The target is a DUF3558 domain-containing protein from Crossiella, or possibly one domain of it: MPDRRLLATALVLAFGLAGCGGGNAAPTTVATATSQATTSAAATKPARPRSLDLTSVVACELLSEQQRSALGVDQPPKPGHSTTFDADDCFFLNRAENTNFFLVPISKQGIERFAPGRVNGEVRQVSVSGYPGYEVWTEVAPGSQFCTVQVDVADGQVLRAHYAEGGRKQPLGREELCKRASRVAEAALVTLSRK

The starting binder is a nanobody, numbered sequentially along its chain: QVQLVESGGGLVQAGGSLRLSCAASGSTLGNYNLGWYRQAPGKERELVAAIYVTYDSTYYADSVKGRFTISRDNAKNTVYLQMNSLKPEDTAVYYCAAWNFELATAYWGQGTQVTVSS

This is the structural model for those sequences.
């Protein structure tokens, strides 16, 4: 006759999940200390080296010809528009390798849009040239995968790099795609830092 | 939600032609990258041809260049793969896909078998 008594003790929530489940720190925890524990805020939002403004950026100018060549881009950059982010973007293609990427300077939405639970895919916290960000990996099919890196460049603004592959006999795999997404973001950050 | 239904697969002699169709319902294809993938027994699924939504450009795997043509008809909400000069090596299950990288969203058909006999 298991369950009915549990209902009667709803008041027990006093110890709820918080405590025991992980409460190893439990109790006290909270101490107090004030809330130094809340300094965990520091652990959740590393500072930017500086703010970078995206509001007047032309997406296809984020990479110089030299940067595009170093990243393997072998087709002309293609300007476009993301209706999802209401931002002009740029598409870059490596036809010889069957890889591609987008750069999306988002000036109307901040990094919080890309936090865990807000996006589809596996999310990791990352740092790109000292900027905090989120890495999101998604697989469309074996050998057709993509990774995105969202860089926290300013309040309400995000630099997004989206790197994908398809049609490859040997998939690059998650680690390489995400490394390349970060490398694209790093290159764009170099350009933005010179402004 | 987008649903994709392939048709047009079958058995064909080497050197023959087939046209695969992929009809979409539930949303229009205009905002999606569109592609045909194939998977032969014991092999990984590979991208065969694609249309990228943000530019007027197509991709073809080297093994099918000059033989296959991807196209779409937005009025019919349908993507096609014209397959000419078929080879036994083209034998696979062919899948239609539509994906939007910005939303990390991808939709797949159930596949249609293409078998090319000698």

All structures and changes in binding described here are predictions, not measurements.

## Design 1: E102P

When E102P is introduced into the starting nanobody, the predicted complex with the target is weaker. Proline removes a negative charge from CDR3 and restricts its backbone. Neither version settles into a reliable pose, so no contact can explain the loss.

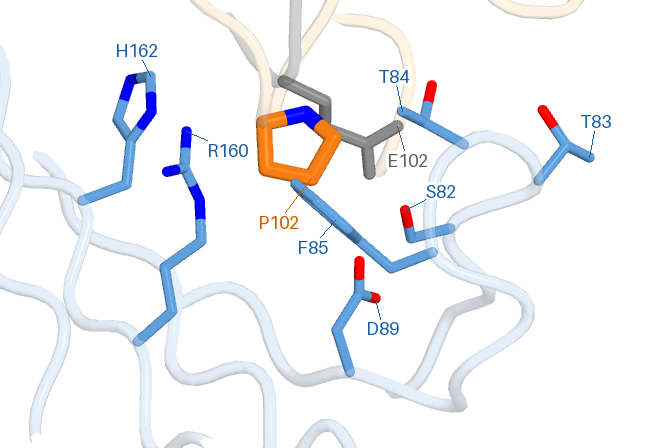
E102P near target S82, T84, F85 and D89, with the old side chain in gray, the new one in orange and target residues in blue. Here and below, any dashes link polar atoms that lie close in one sampled model; a bond that most other predictions lack is treated as absent in the text.

## Design 2: Y52Q

The computed verdict on Y52Q is reduced binding. A flexible amide replaces an aromatic ring in CDR2, but the placement on the target is uncertain with either, and the cause stays open. The starting sequence remains the current lead.

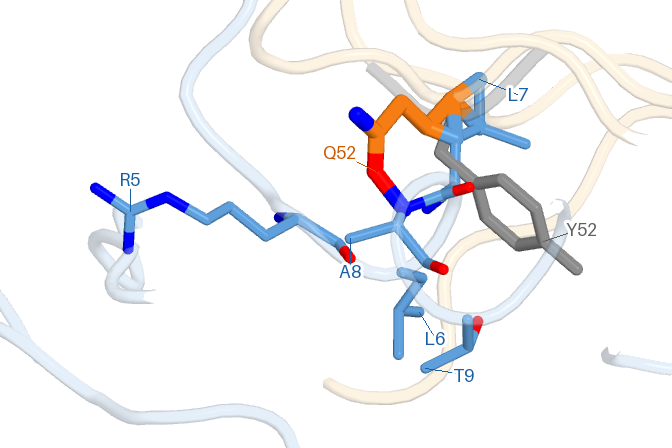
Y52Q with target residues R5 to T9, the old binder superimposed on the new pose.

## Design 3: T54R

For the binder carrying T54R, the predicted association is strongly favored over that of the current lead. A defined pose emerges, in which this CDR2 arginine forms a salt bridge with target D89 and rests against target F102. Unlike threonine, arginine offers both a long reach and a positive charge, which probably lets it anchor the loop to the target's strands. T54R is carried forward.

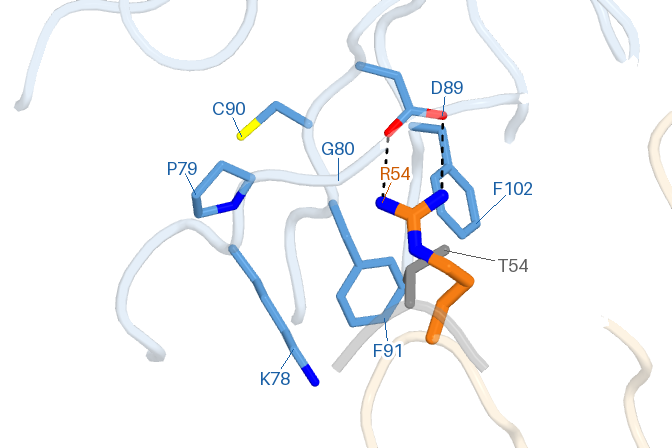
T54R with target K78, P79, G80, D89, F91 and F102.

## Design 4: E102N

Where E102N is made, the binder's predicted affinity slips. Binder E102 hydrogen-bonds to target S82 and T84 and lies against T84 and F85, although it sits close to the like charge of D89. Asparagine keeps these contacts and removes the repulsion, so the contacts do not explain the loss. A carboxylate may simply be the better partner for the target's hydroxyl groups.

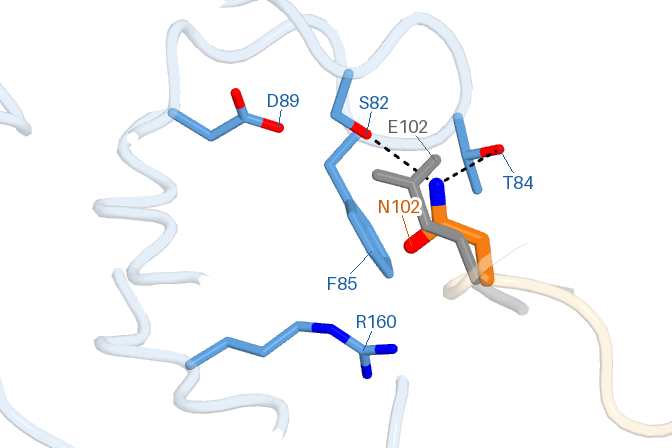
E102N with target S82, T84, F85, D89 and R160.

## Design 5: D56T+L103G

When D56T+L103G is introduced, the modelled complex is weaker. Position 56 in CDR2 only grazes target K78, before and after. In CDR3, L103 leans on target T84 and makes a backbone hydrogen bond to N120, whereas glycine loses both and merely brushes R160. The pose moves, bringing binder Y37 against target A141. Losing leucine's bulk and loosening the loop is a plausible cause, but the two mutations are not tested apart.

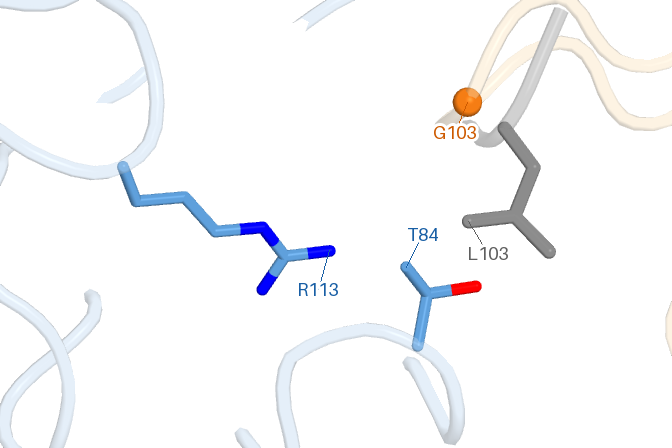
L103G with target T84 and R113.

## Design 6: D56W

The computed verdict on D56W is essentially unchanged binding. Tryptophan lies against target K78, which aspartate hardly reaches, and in an adjusted pose binder W99 gains a hydrogen bond to target S144. The added contact brings no clear benefit, suggesting a peripheral, tolerant position. The current lead keeps D56.

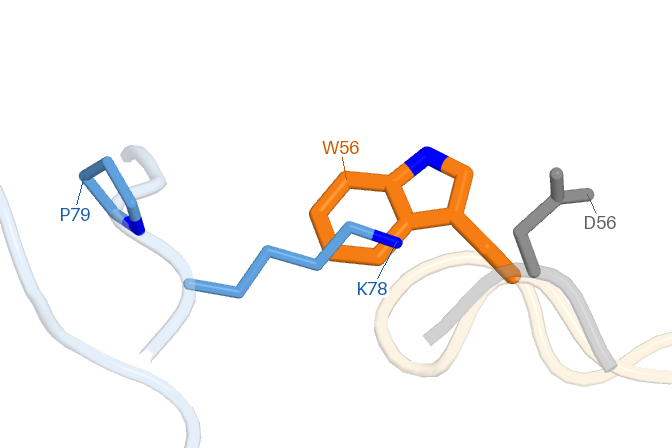
D56W with target K78 and P79.

## Design 7: N31D+E102D

For the binder carrying N31D+E102D, the predicted association is strongly favored over that of the current lead. In CDR1, N31 has no lasting contact, while D31 sits against target T83 and hydrogen-bonds to it. In CDR3, the shorter D102 gives up the hydrogen bond to target T84, but keeps the one to S82, still touches T84 and F85, and no longer crowds the charge of D89.

Elsewhere, binder L47 meets target G166 and the backbone of binder F101 bonds to target R160, while binder A104 leaves target N120. A new CDR1 anchor and reduced repulsion may both contribute, though their shares cannot be separated. Both mutations join T54R in the current lead.

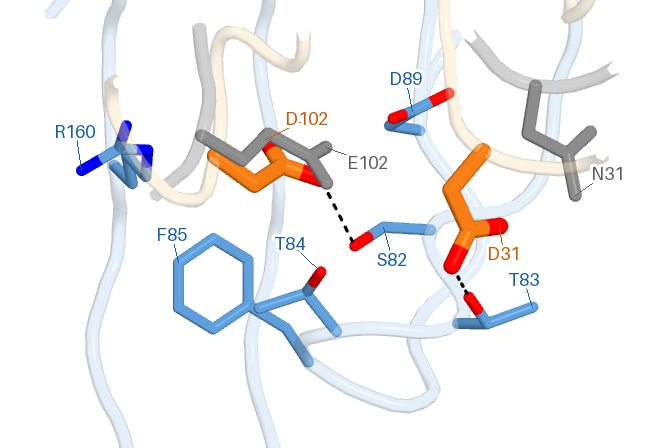
N31D+E102D with target S82, T83, T84, F85, D89 and R160.

## Design 8: T105V

Where T105V is made, predicted affinity falls. Threonine and the similarly shaped valine both just skim target N120 and V140, so local contacts explain little. The pose changes, however. Binder Y37 engages target P142 and R54 meets target F102, while binder D31 loses its hydrogen bond to T83, L47 leaves G166 and Y52 leaves F91. The threonine hydroxyl may help hold CDR3 in shape.

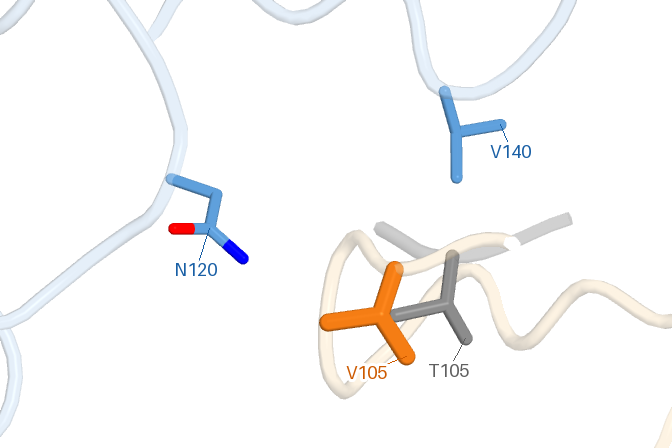
T105V with target N120 and V140.

## Design 9: Y55F+L103S

When Y55F+L103S is introduced, the predicted complex is weaker. Y55 in CDR2 spreads across target K78, P79, G80, D89, F91 and F102 and hydrogen-bonds to D89. Phenylalanine lacks the hydroxyl for that bond and touches only target F91 and N100. Serine at 103 scarcely reaches target T84, and the backbone bond to N120 disappears. The binder moves much as in design 8, and either mutation could be responsible.

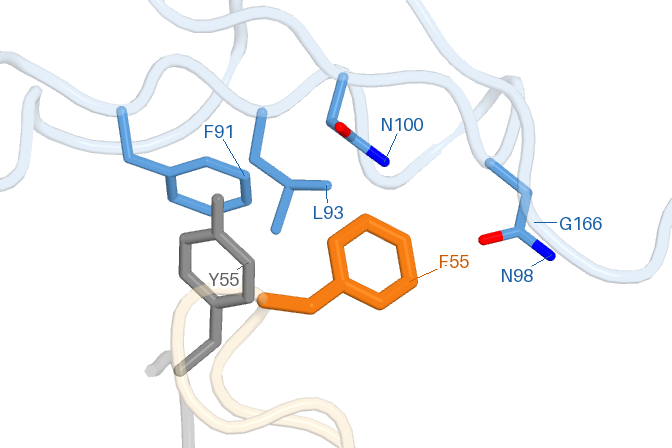
Y55F with target F91, L93, N98, N100 and G166, the old binder superimposed on the new pose.

## Design 10: R54N

The computed verdict on R54N is sharply reduced binding. In the current lead, R54 runs along target G80, H81 and S82, hydrogen-bonds to the H81 backbone and pairs with D89. The short, neutral asparagine retains only a faint contact with target F102. In the resulting pose, binder W99 meets target V140 and D102 forms a salt bridge with R160, evidently without making up the loss. As in design 3, this site appears to need length and positive charge.

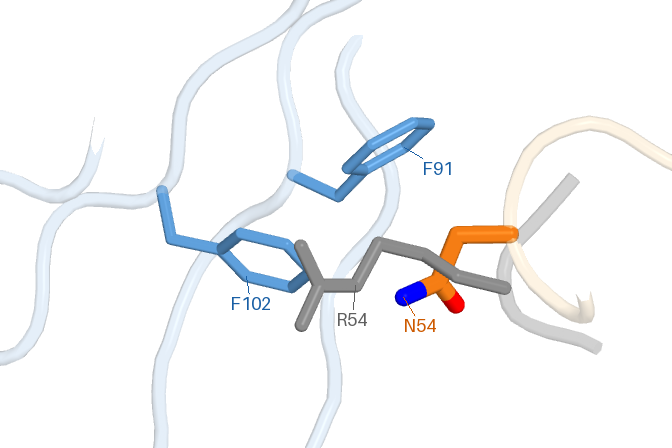
R54N with target F91 and F102, the old binder superimposed on the new pose.

## Design 11: F101T+A106L

For the binder carrying F101T+A106L, the predicted association is strongly disfavored relative to the current lead. Binder F101 contacts target F102, F146 and H162, and its backbone bonds to R160. Threonine keeps only F146 and H162. Leucine at 106 adds target A141 to alanine's contact with V140, but the binder again slides toward P142 and away from its L47 and Y52 contacts. A polar residue among aromatic rings could be at fault, as could extra bulk at 106.

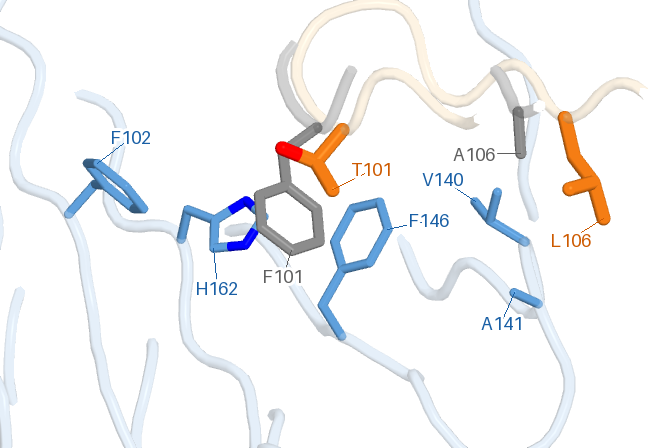
F101T+A106L with target F102, V140, A141, F146 and H162.

## Design 12: D31L

Where D31L is made, predicted affinity drops steeply. Leucine cannot accept aspartate's hydrogen bond from target T83 and finds no stable contact of its own. The displacement toward target P142 recurs, with binder L47, Y52 and R54 leaving target G166, F91 and G80, respectively. This suggests that D31 helps to position the whole nanobody.

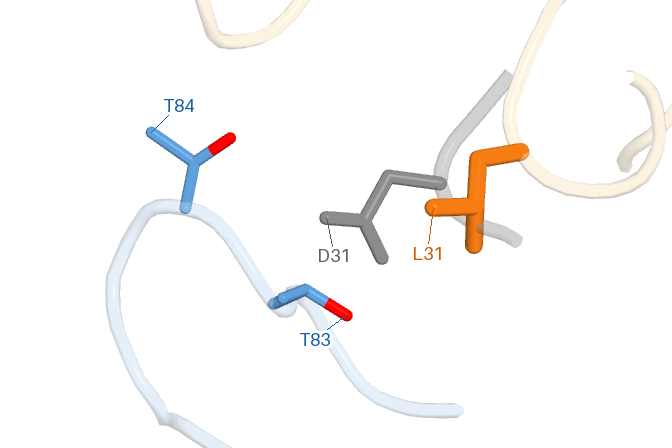
D31L with target T83 and T84.

## Design 13: Y55W

When Y55W is introduced, the modelled complex is weaker. Tryptophan preserves the hydrogen bond to target D89 and most of tyrosine's contacts, but misses P79 and G80. The neighboring binder R54 loses target G80 and its bond to the H81 backbone, and binder L47 loses G166, although the salt bridge from binder D102 to R160 appears again. The larger ring probably disturbs the joint fit of residues 54 and 55.

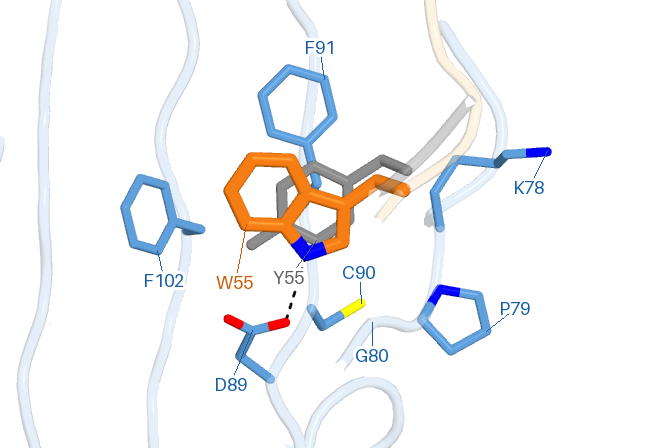
Y55W with target K78, P79, G80, D89, F91 and F102.

## Design 14: D31S

The computed verdict on D31S is greatly reduced binding. Serine is small and can form hydrogen bonds, yet it fails to hold target T83, and the pose drifts as it does with leucine. Polarity alone seems insufficient, pointing to the reach or charge of the carboxylate.

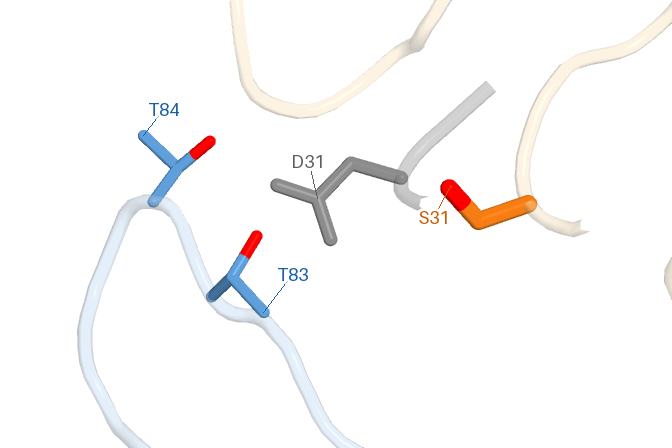
D31S with target T83 and T84.

## Design 15: D31Y+L103I

For the binder carrying D31Y+L103I, the predicted association is strongly disfavored relative to the current lead. Tyrosine makes only glancing contact with target T83, with no hydrogen bond. Isoleucine still rests on target T84, but the backbone bond to N120 is gone, and binder R54 loses contact with target G80 and H81. Given the single mutations at 31, losing aspartate could suffice, though L103I may add to the cost.

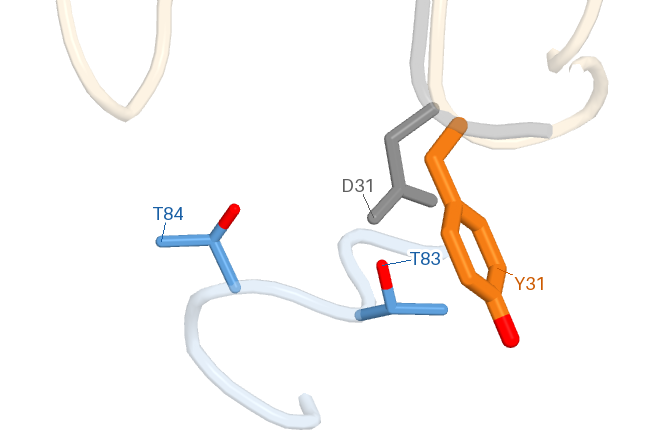
D31Y with target T83 and T84.

## Design 16: F101I

Where F101I is made, the binder's predicted affinity climbs. Isoleucine keeps the contact with target F102 but gives up F146, H162 and the backbone bond to R160. Binder Y59 also loses its contact with target N98 and its hydrogen bonds to the N98 and G166 backbones. In exchange, binder D31 bonds to both the side chain and backbone of target T84, and binder Y37 settles against S144.

The local contacts do not explain the gain. A smaller side chain that is still hydrophobic, unlike the threonine of design 11, may let the surrounding residues seat better. F101I is retained.

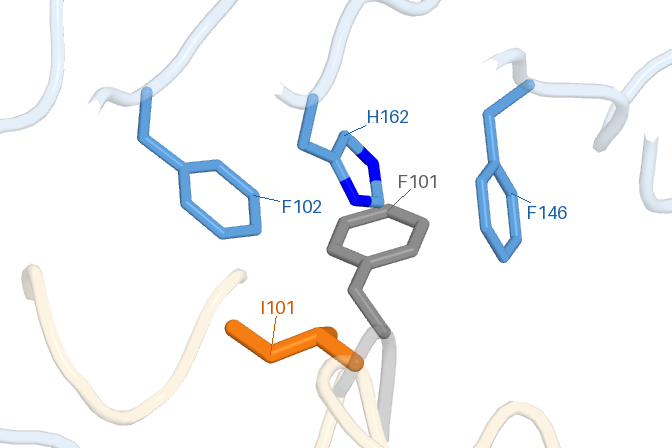
F101I with target F102, F146 and H162.

## What the target wants

The best design carries N31D+T54R+F101I+E102D, has a confidently modelled interface and is predicted to bind far better than the start: QVQLVESGGGLVQAGGSLRLSCAASGSTLGDYNLGWYRQAPGKERELVAAIYVRYDSTYYADSVKGRFTISRDNAKNTVYLQMNSLKPEDTAVYYCAAWNIDLATAYWGQGTQVTVSS

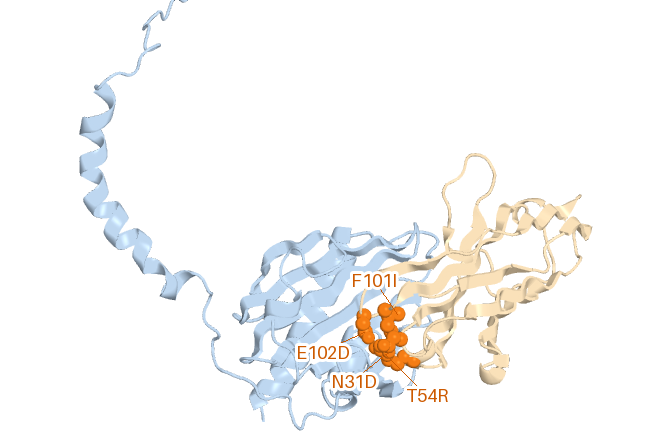
The whole final complex, with the target in pale blue, the binder in pale orange and the side chains that differ from the start as orange spheres.

The predictions favor two polar anchors. At target D89 and the neighboring strand, they favor a long, positive arginine at binder position 54 and a tyrosine at 55, which combines a hydrogen bond to D89 with ring contacts on F91 and F102. At the target's S82 to F85 stretch, they favor short carboxylates: D31 for T83 and T84, and D102 for S82 and T84, although the benefit of D102 over glutamate is never isolated.

Between these anchors, isoleucine at binder position 101 suits target F102 better than phenylalanine in the models. Leucine is worth keeping at 103, with the caveat that its replacements all come paired with another mutation. The final interface also rests on binder Y52 against target F91 and N100, W99 against V140, F146 and H162, and framework residues Y37, L47 and D62 against the regions around A141 and G166. Binder position 56 tolerates a large ring without clear gain.

The predictions disfavor replacing binder D31, a short neutral residue at 54, a larger ring at 55, asparagine or proline at 102, and valine at 105. New contacts are no guarantee of improvement: every design that draws binder Y37 onto target P142 while pulling L47 and Y52 from their partners is predicted to bind less well.